# Minibinder design review: Chlorovirus protein disulphide isomerase

The target is a Chlorovirus protein disulphide isomerase with a heme binding site.

Target sequence: MSREHESFKGFVPFRRDIKLPSVLFCKWDNCGHCHQTAPAMKKVQAVLKNEMPVYVVDAEKNSKIIEALKVNGFPEIIVVDKNRRVHKFNGPREANKIVQFIRQYK

Starting binder: MERIQPNSPADYLRYYREAYRIAVRIGPRVAREARRMIRRILRRGVTSPIDAWRLYMFVLRRRAQ

The predicted pose of the binder on its target:
Amino acid sequence: MSREHESFKGFVPFRRDIKLPSVLFCKWDNCGHCHQTAPAMKKVQAVLKNEMPVYVVDAEKNSKIIEALKVNGFPEIIVVDKNRRVHKFNGPREANKIVQFIRQYK
Amino acid sequence: MERIQPNSPADYLRYYREAYRIAVRIGPRVAREARRMIRRILRRGVTSPIDAWRLYMFVLRRRAQ
Repeated sequence: MSREHESFKGFVPFRRDIKLPSVLFCKWDNCGHCHQTAPAMKKVQAVLKNEMPVYVVDAEKNSKIIEALKVNGFPEIIVVDKNRRVHKFNGPREANKIVQFIRQYK
Repeated sequence: MERIQPNSPADYLRYYREAYRIAVRIGPRVAREARRMIRRILRRGVTSPIDAWRLYMFVLRRRAQ
């Protein structure tokens, strides 16, 4: 069986040597809002295919990263810019709004 | 235990209750700490995904041993 829930299949798993700038989709399998947001994030990934990678950060596998990023809720949608600065998205979880936010940090 | 996917305040309350039930089955020290965690969560607010996640990681980790 895949280690990822069906909702989160198709994303690149987070790893230590991420490309910058990049998008982090911090999720937890037990959070219903994360499952609800995943389709929008798949659209975001498709739109940004050649611009900026999207990594999924599984909170059960990456607890240290979740704490280091100071995540206070799930899902958390983060841009890490070229200077390694973290920018958290606080708008509606719709693909077009998320892409608009992300492109500010290209 | 079936995975609960809390979304509403009622879902979070069910989630905390289930986590406590598991903690009781593990032992009295785990149950006491889980109860303390839940009390802190409820003082701050019922719907706190990060606090629910911390509670899950505490209980899951100890159940696995």

All structures and changes in binding described here are computed predictions, not laboratory measurements.

## Helix 3 against the target's F74

The first mutant carries P49→T in binder helix 3, where the proline rests against the target's F74. It ranks better than the starting design and becomes the reference, the design on which further substitutions are made and judged. Threonine keeps the packing and adds a hydrogen bond to the F74 backbone. Proline has no hydrogen-bond donor to offer, which probably explains the difference.

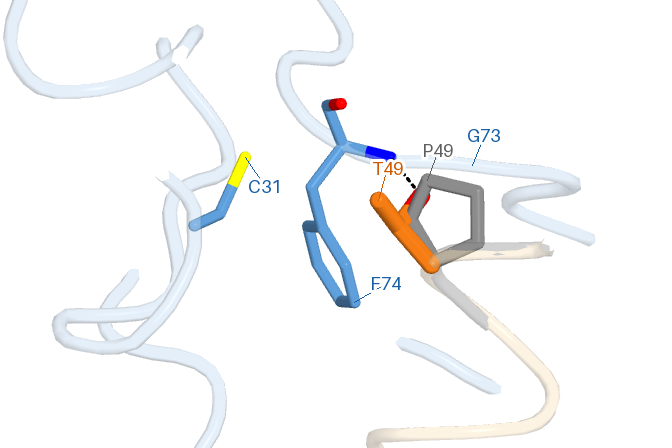
P49→T beside target C31, G73 and F74, with the old side chain gray, the new one orange and target residues blue. These views use one predicted model apiece and draw its polar contacts as dashes; the text goes by what most predictions agree on, which may be fewer bonds.

W53→Y changes a binder tryptophan that lies among target W28, A59, S63, I66, E67 and F74 and hydrogen-bonds to the A59 backbone. The result is a predicted loss, so W53 stays. Tyrosine preserves that bond but gives up the packing on S63 and E67. The pose also shifts, breaking the salt bridge from binder R3 to target E60 and taking binder Y15 off target W28. The smaller ring seems unable to fill the site as the indole does.

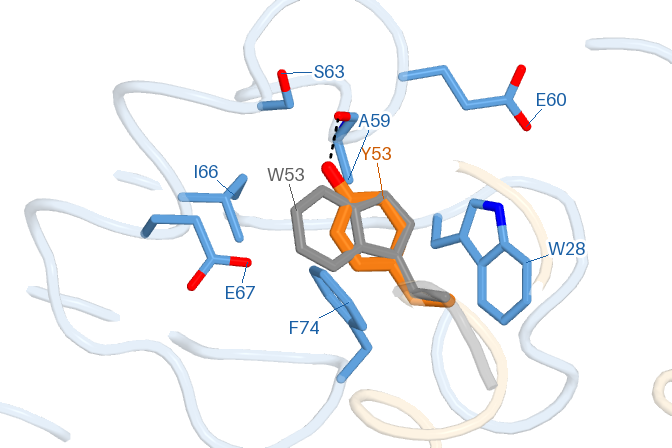
W53→Y among target W28, A59, S63, I66, E67 and F74.

## The N-terminal loop along the target's N30

Binder P6 only grazes target N30 and G32. With P6→L the design ranks better, and the leucine joins T49 in the reference. L6 packs against target W28 and N30, and its backbone hydrogen-bonds to the backbones of N30 and G32. The backbone of binder I4 now bonds to N30 as well. Replacing proline frees an amide and relaxes the chain's geometry, so the benefit may come from the main chain as well as the added hydrophobic contact.

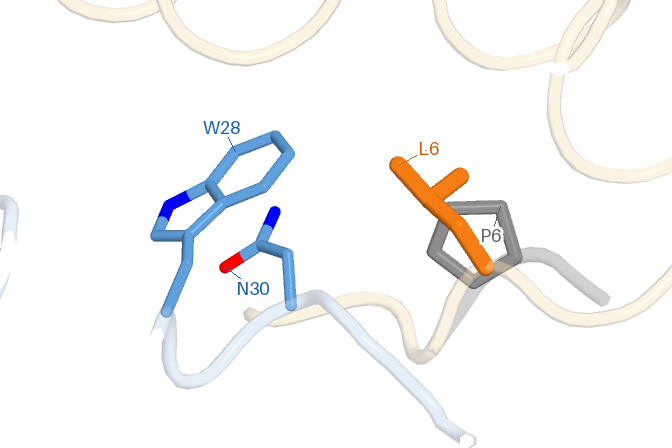
P6→L next to target W28 and N30.

R3→S shortens a binder arginine that touches target D29 and N30, hydrogen-bonds to N30 and forms a salt bridge with E60. Predicted binding is essentially unchanged, and the reference keeps R3. Serine hardly reaches N30, but hydrogen bonds appear from the binder's M1 backbone to target N30 and from binder R61 to target S63. Either these compensate, or the arginine's contacts near the chain end are worth little.

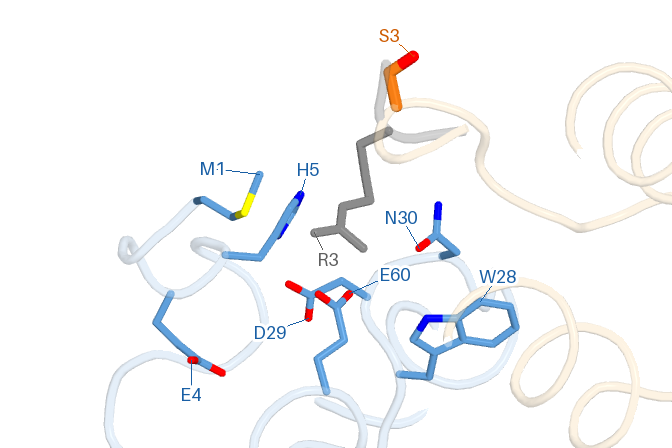
R3→S with nearby target residues, including D29, N30 and E60.

Next door, I4→Y alters a binder residue that engages target N30 through a backbone hydrogen bond. The mutant ranks level with the reference and is not carried forward. Tyrosine makes only glancing contact with N30, and binder R3 stops packing on target D29 and N30. This stretch of the loop appears to tolerate some loosening.

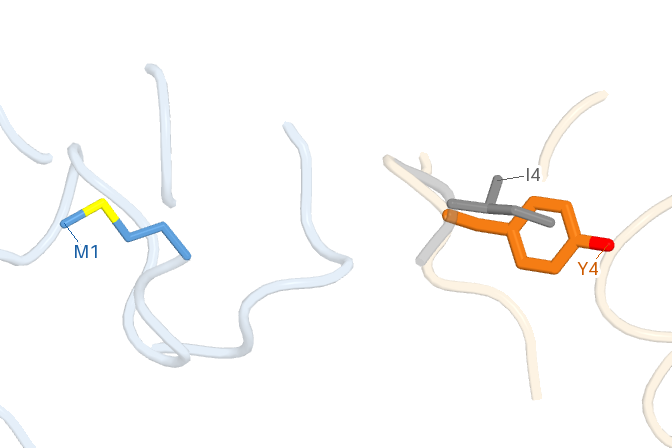
I4→Y shown with the target's M1.

## The helices facing the target's W28 and V71 to F74

In helix 3, I50→M replaces an isoleucine seated on target V71, N72 and F74. This mutant ranks worse. Methionine reaches the same residues and also G73, while binder R3 loses its packing on target D29 and N30. A wider reach need not mean a better fit: the stiffer, branched isoleucine probably matches this surface with less loss of side-chain freedom.

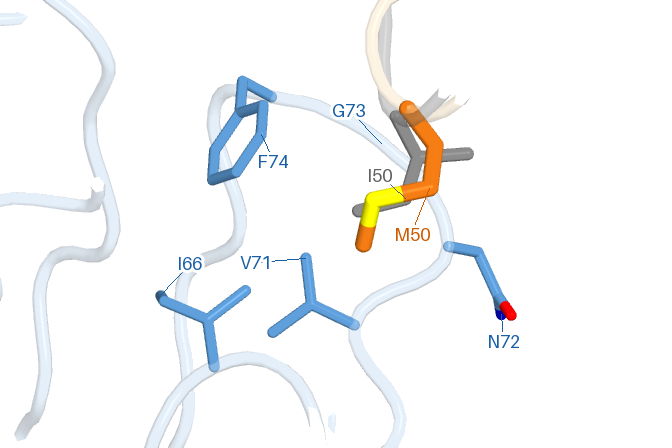
I50→M against target I66 and V71 to F74.

Y15→E/Y56→R exchanges binder tyrosines in helices 1 and 3 for charged residues. Both rings contact target W28, and Y56 also packs against and hydrogen-bonds to target E60. There is no clear predicted gain or loss, and the reference stands. R56 still lies on W28, E15 just brushes target N30, and binder R61 bonds to target S63. Arginine's long side chain may stand in for the ring, though opposing effects of the two substitutions could also cancel.

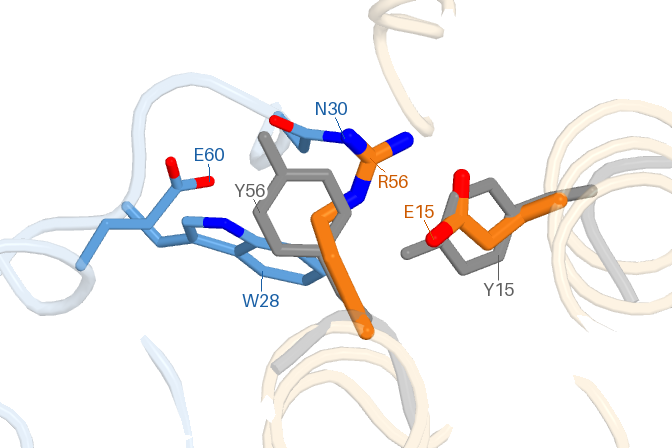
Y15→E/Y56→R around target W28, N30 and E60.

A52→V enlarges a small binder side chain that sits directly against target W28. A predicted loss follows. Valine still touches W28, and binder S48 gains a hydrogen bond to the target's N72 backbone, but the backbone bond between binder L6 and target G32 disappears. The extra bulk may disturb how the binder seats around W28, and valine also suits a helix less well than alanine.

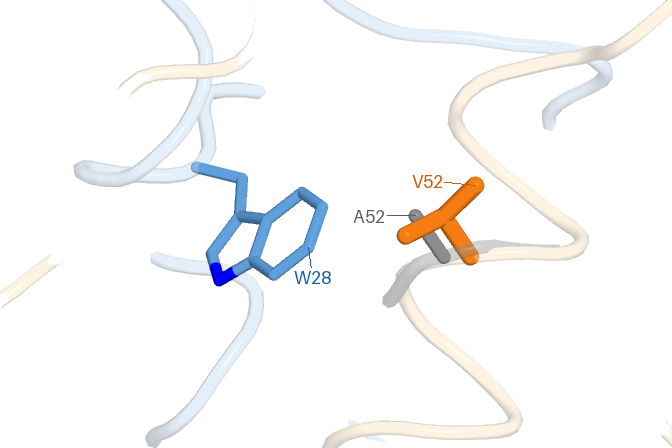
A52→V facing target W28.

I50→S puts a small polar residue where the binder's isoleucine covers target V71, N72 and F74. The predicted loss is large. The complex cannot be modelled reliably, so no contacts can be assigned to serine. Taken with the methionine mutant, this suggests that position 50 needs both hydrophobic bulk and a particular shape.

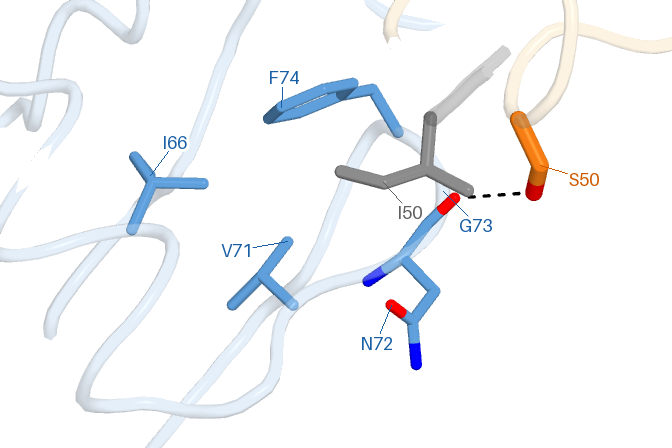
I50→S with target I66 and V71 to F74.

## The loop beside the target's W28

L6→F brings an aromatic ring to the binder position that packs on target W28 and N30 and pairs with the backbones of N30 and G32. It ranks worse, and leucine is retained. Phenylalanine keeps the packing and the N30 bond, but the G32 bond is lost, as is the bond from binder I4 to N30. The ring is plausibly too bulky to let the loop lie close to the target.

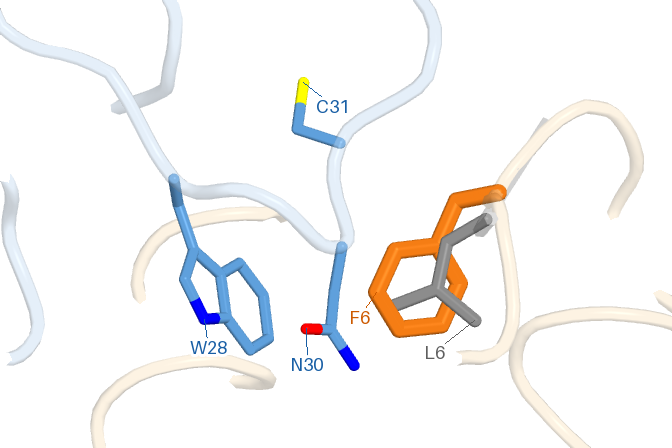
L6→F beside target W28, N30 and C31.

## Helix 3 from the target's E60 and E67 to F74

Binder R54 forms a salt bridge with target E67. Substituting it, in R54→V, gives a predicted loss. Valine makes no lasting contact with the target and the other contacts are unchanged, so the missing charge pair is the likeliest cause.

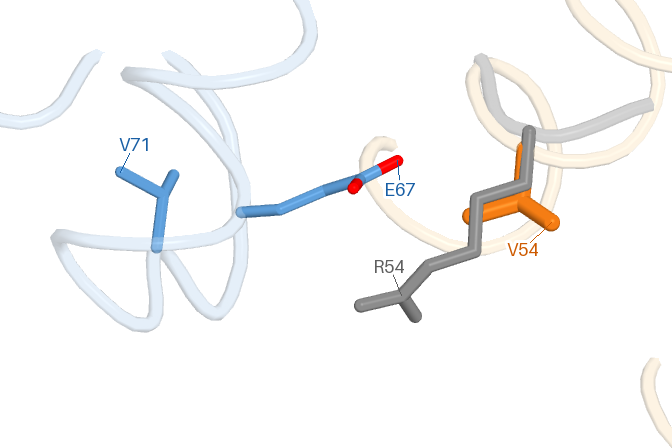
R54→V near target E67 and V71.

Y15→V/M57→K changes the binder tyrosine on target W28 together with the methionine on target E60. The pair ranks worse than the reference. V15 has no stable partner on the target, while K57 trades the E60 packing for a salt bridge with target E67. That bridge apparently fails to repay the lost packing, but the cost cannot be assigned to either substitution alone.

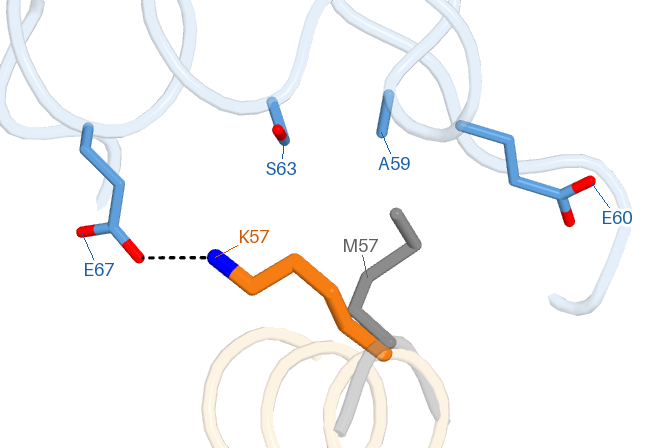
M57→K with target A59, E60, S63 and E67.

R54→W places a large aromatic side chain at the binder's salt bridge to target E67. This mutant ranks far worse, and its placement on the target is too uncertain to read contacts from. Like valine, tryptophan removes the positive charge. Its bulk may additionally crowd the neighbouring interface, which would account for the larger penalty.

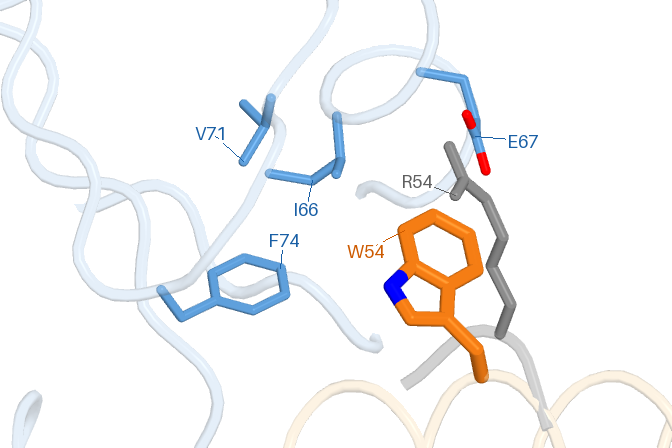
R54→W laid onto the reference pose, with target I66, E67, V71 and F74.

T49→W/I50→M replaces both the binder threonine bonded to the target's F74 backbone and the isoleucine on target V71, N72 and F74. Together they bring a large predicted loss. W49 spreads over target C31, G73 and F74 without the hydrogen bond, M50 again adds G73, and binder L6 loses its bond to target G32. Since I50→M alone costs less, tryptophan probably adds a penalty of its own, at least alongside methionine.

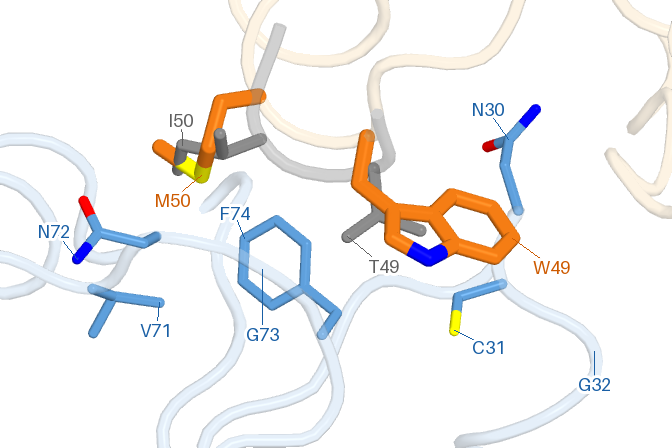
T49→W/I50→M between target N30 to G32 and V71 to F74.

## Around the target's H35 and E60

R3→Y swaps out the binder arginine that contacts target D29 and N30 and pairs with E60. The ranking barely moves, and R3 remains. Tyrosine packs on target H5, D29 and N30 and hydrogen-bonds to H35 and the D29 backbone, while binder R61 bonds to target S63. Arginine, serine and tyrosine rank alike despite very different contacts, so this side chain seems to matter little.

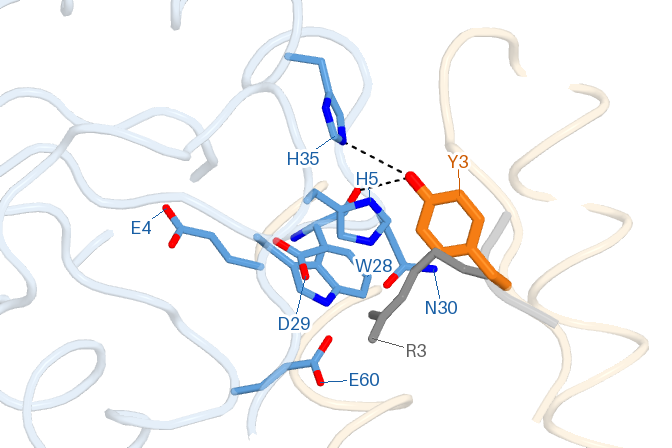
R3→Y among target residues including H5, D29, N30, H35 and E60.

Q5→I/L60→K alters a binder loop glutamine, which in the reference touches target G32 and H35, and a helix 3 leucine with no consistent target contact. The outcome is a predicted gain, and both substitutions are kept. I5 packs on H35, binder K60 forms a salt bridge with target E60, and binder R61 bonds to target S63. The new charge pair and the nonpolar contact with histidine are both plausible contributors, but neither is tested alone. The R61 bond is unlikely to explain much, since it also appears in mutants that rank level or worse.

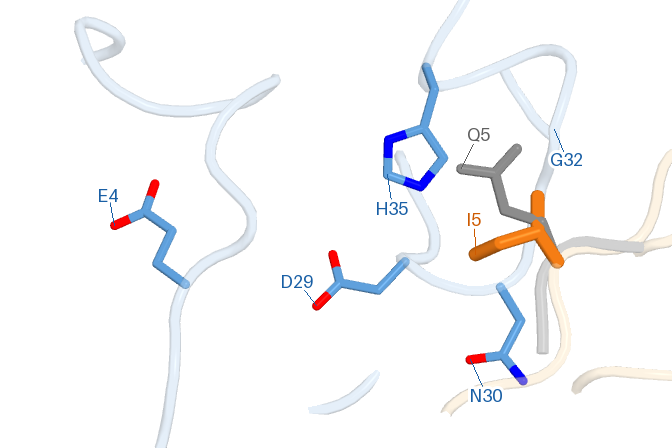
Q5→I beside target E4, D29, N30, G32 and H35.

## The interface as a whole

The best design carries Q5→I/P6→L/P49→T/L60→K. It ranks far better than the start, and its interface is predicted with confidence.

Final binder: MERIILNSPADYLRYYREAYRIAVRIGPRVAREARRMIRRILRRGVTSTIDAWRLYMFVKRRRAQ

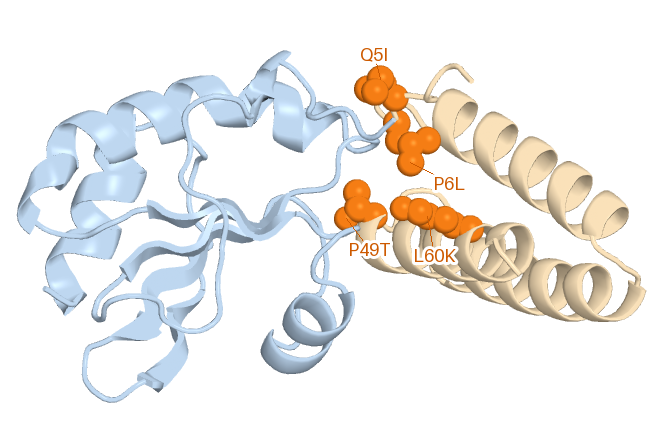
The final complex, with the target pale blue, the binder pale orange and side chains that differ from the start as orange spheres.

The predictions favor a helix fitted closely to the target's W28, I66, V71 and F74. On the binder, that means tryptophan at 53, a branched hydrophobic isoleucine at 50, a small alanine at 52, and a threonine at 49 that can bond to the F74 backbone. Beside this core, they favor a positive charge at 54 facing target E67. Lysine at 60, facing target E60, is supported in combination with isoleucine at 5. In the binder's loop, leucine at 6 gives the best modelled balance of packing on target W28 and backbone pairing with N30 and G32.

Binder positions 3 and 4 look permissive, while 15, 56 and 57 are tested only in pairs and remain unresolved. The predictions argue against a smaller ring at 53, a polar or more flexible residue at 50, an uncharged one at 54, and proline at 6 or 49. They also disfavor extra bulk at 6, 52 and probably 49, even where the larger side chain still touches the target.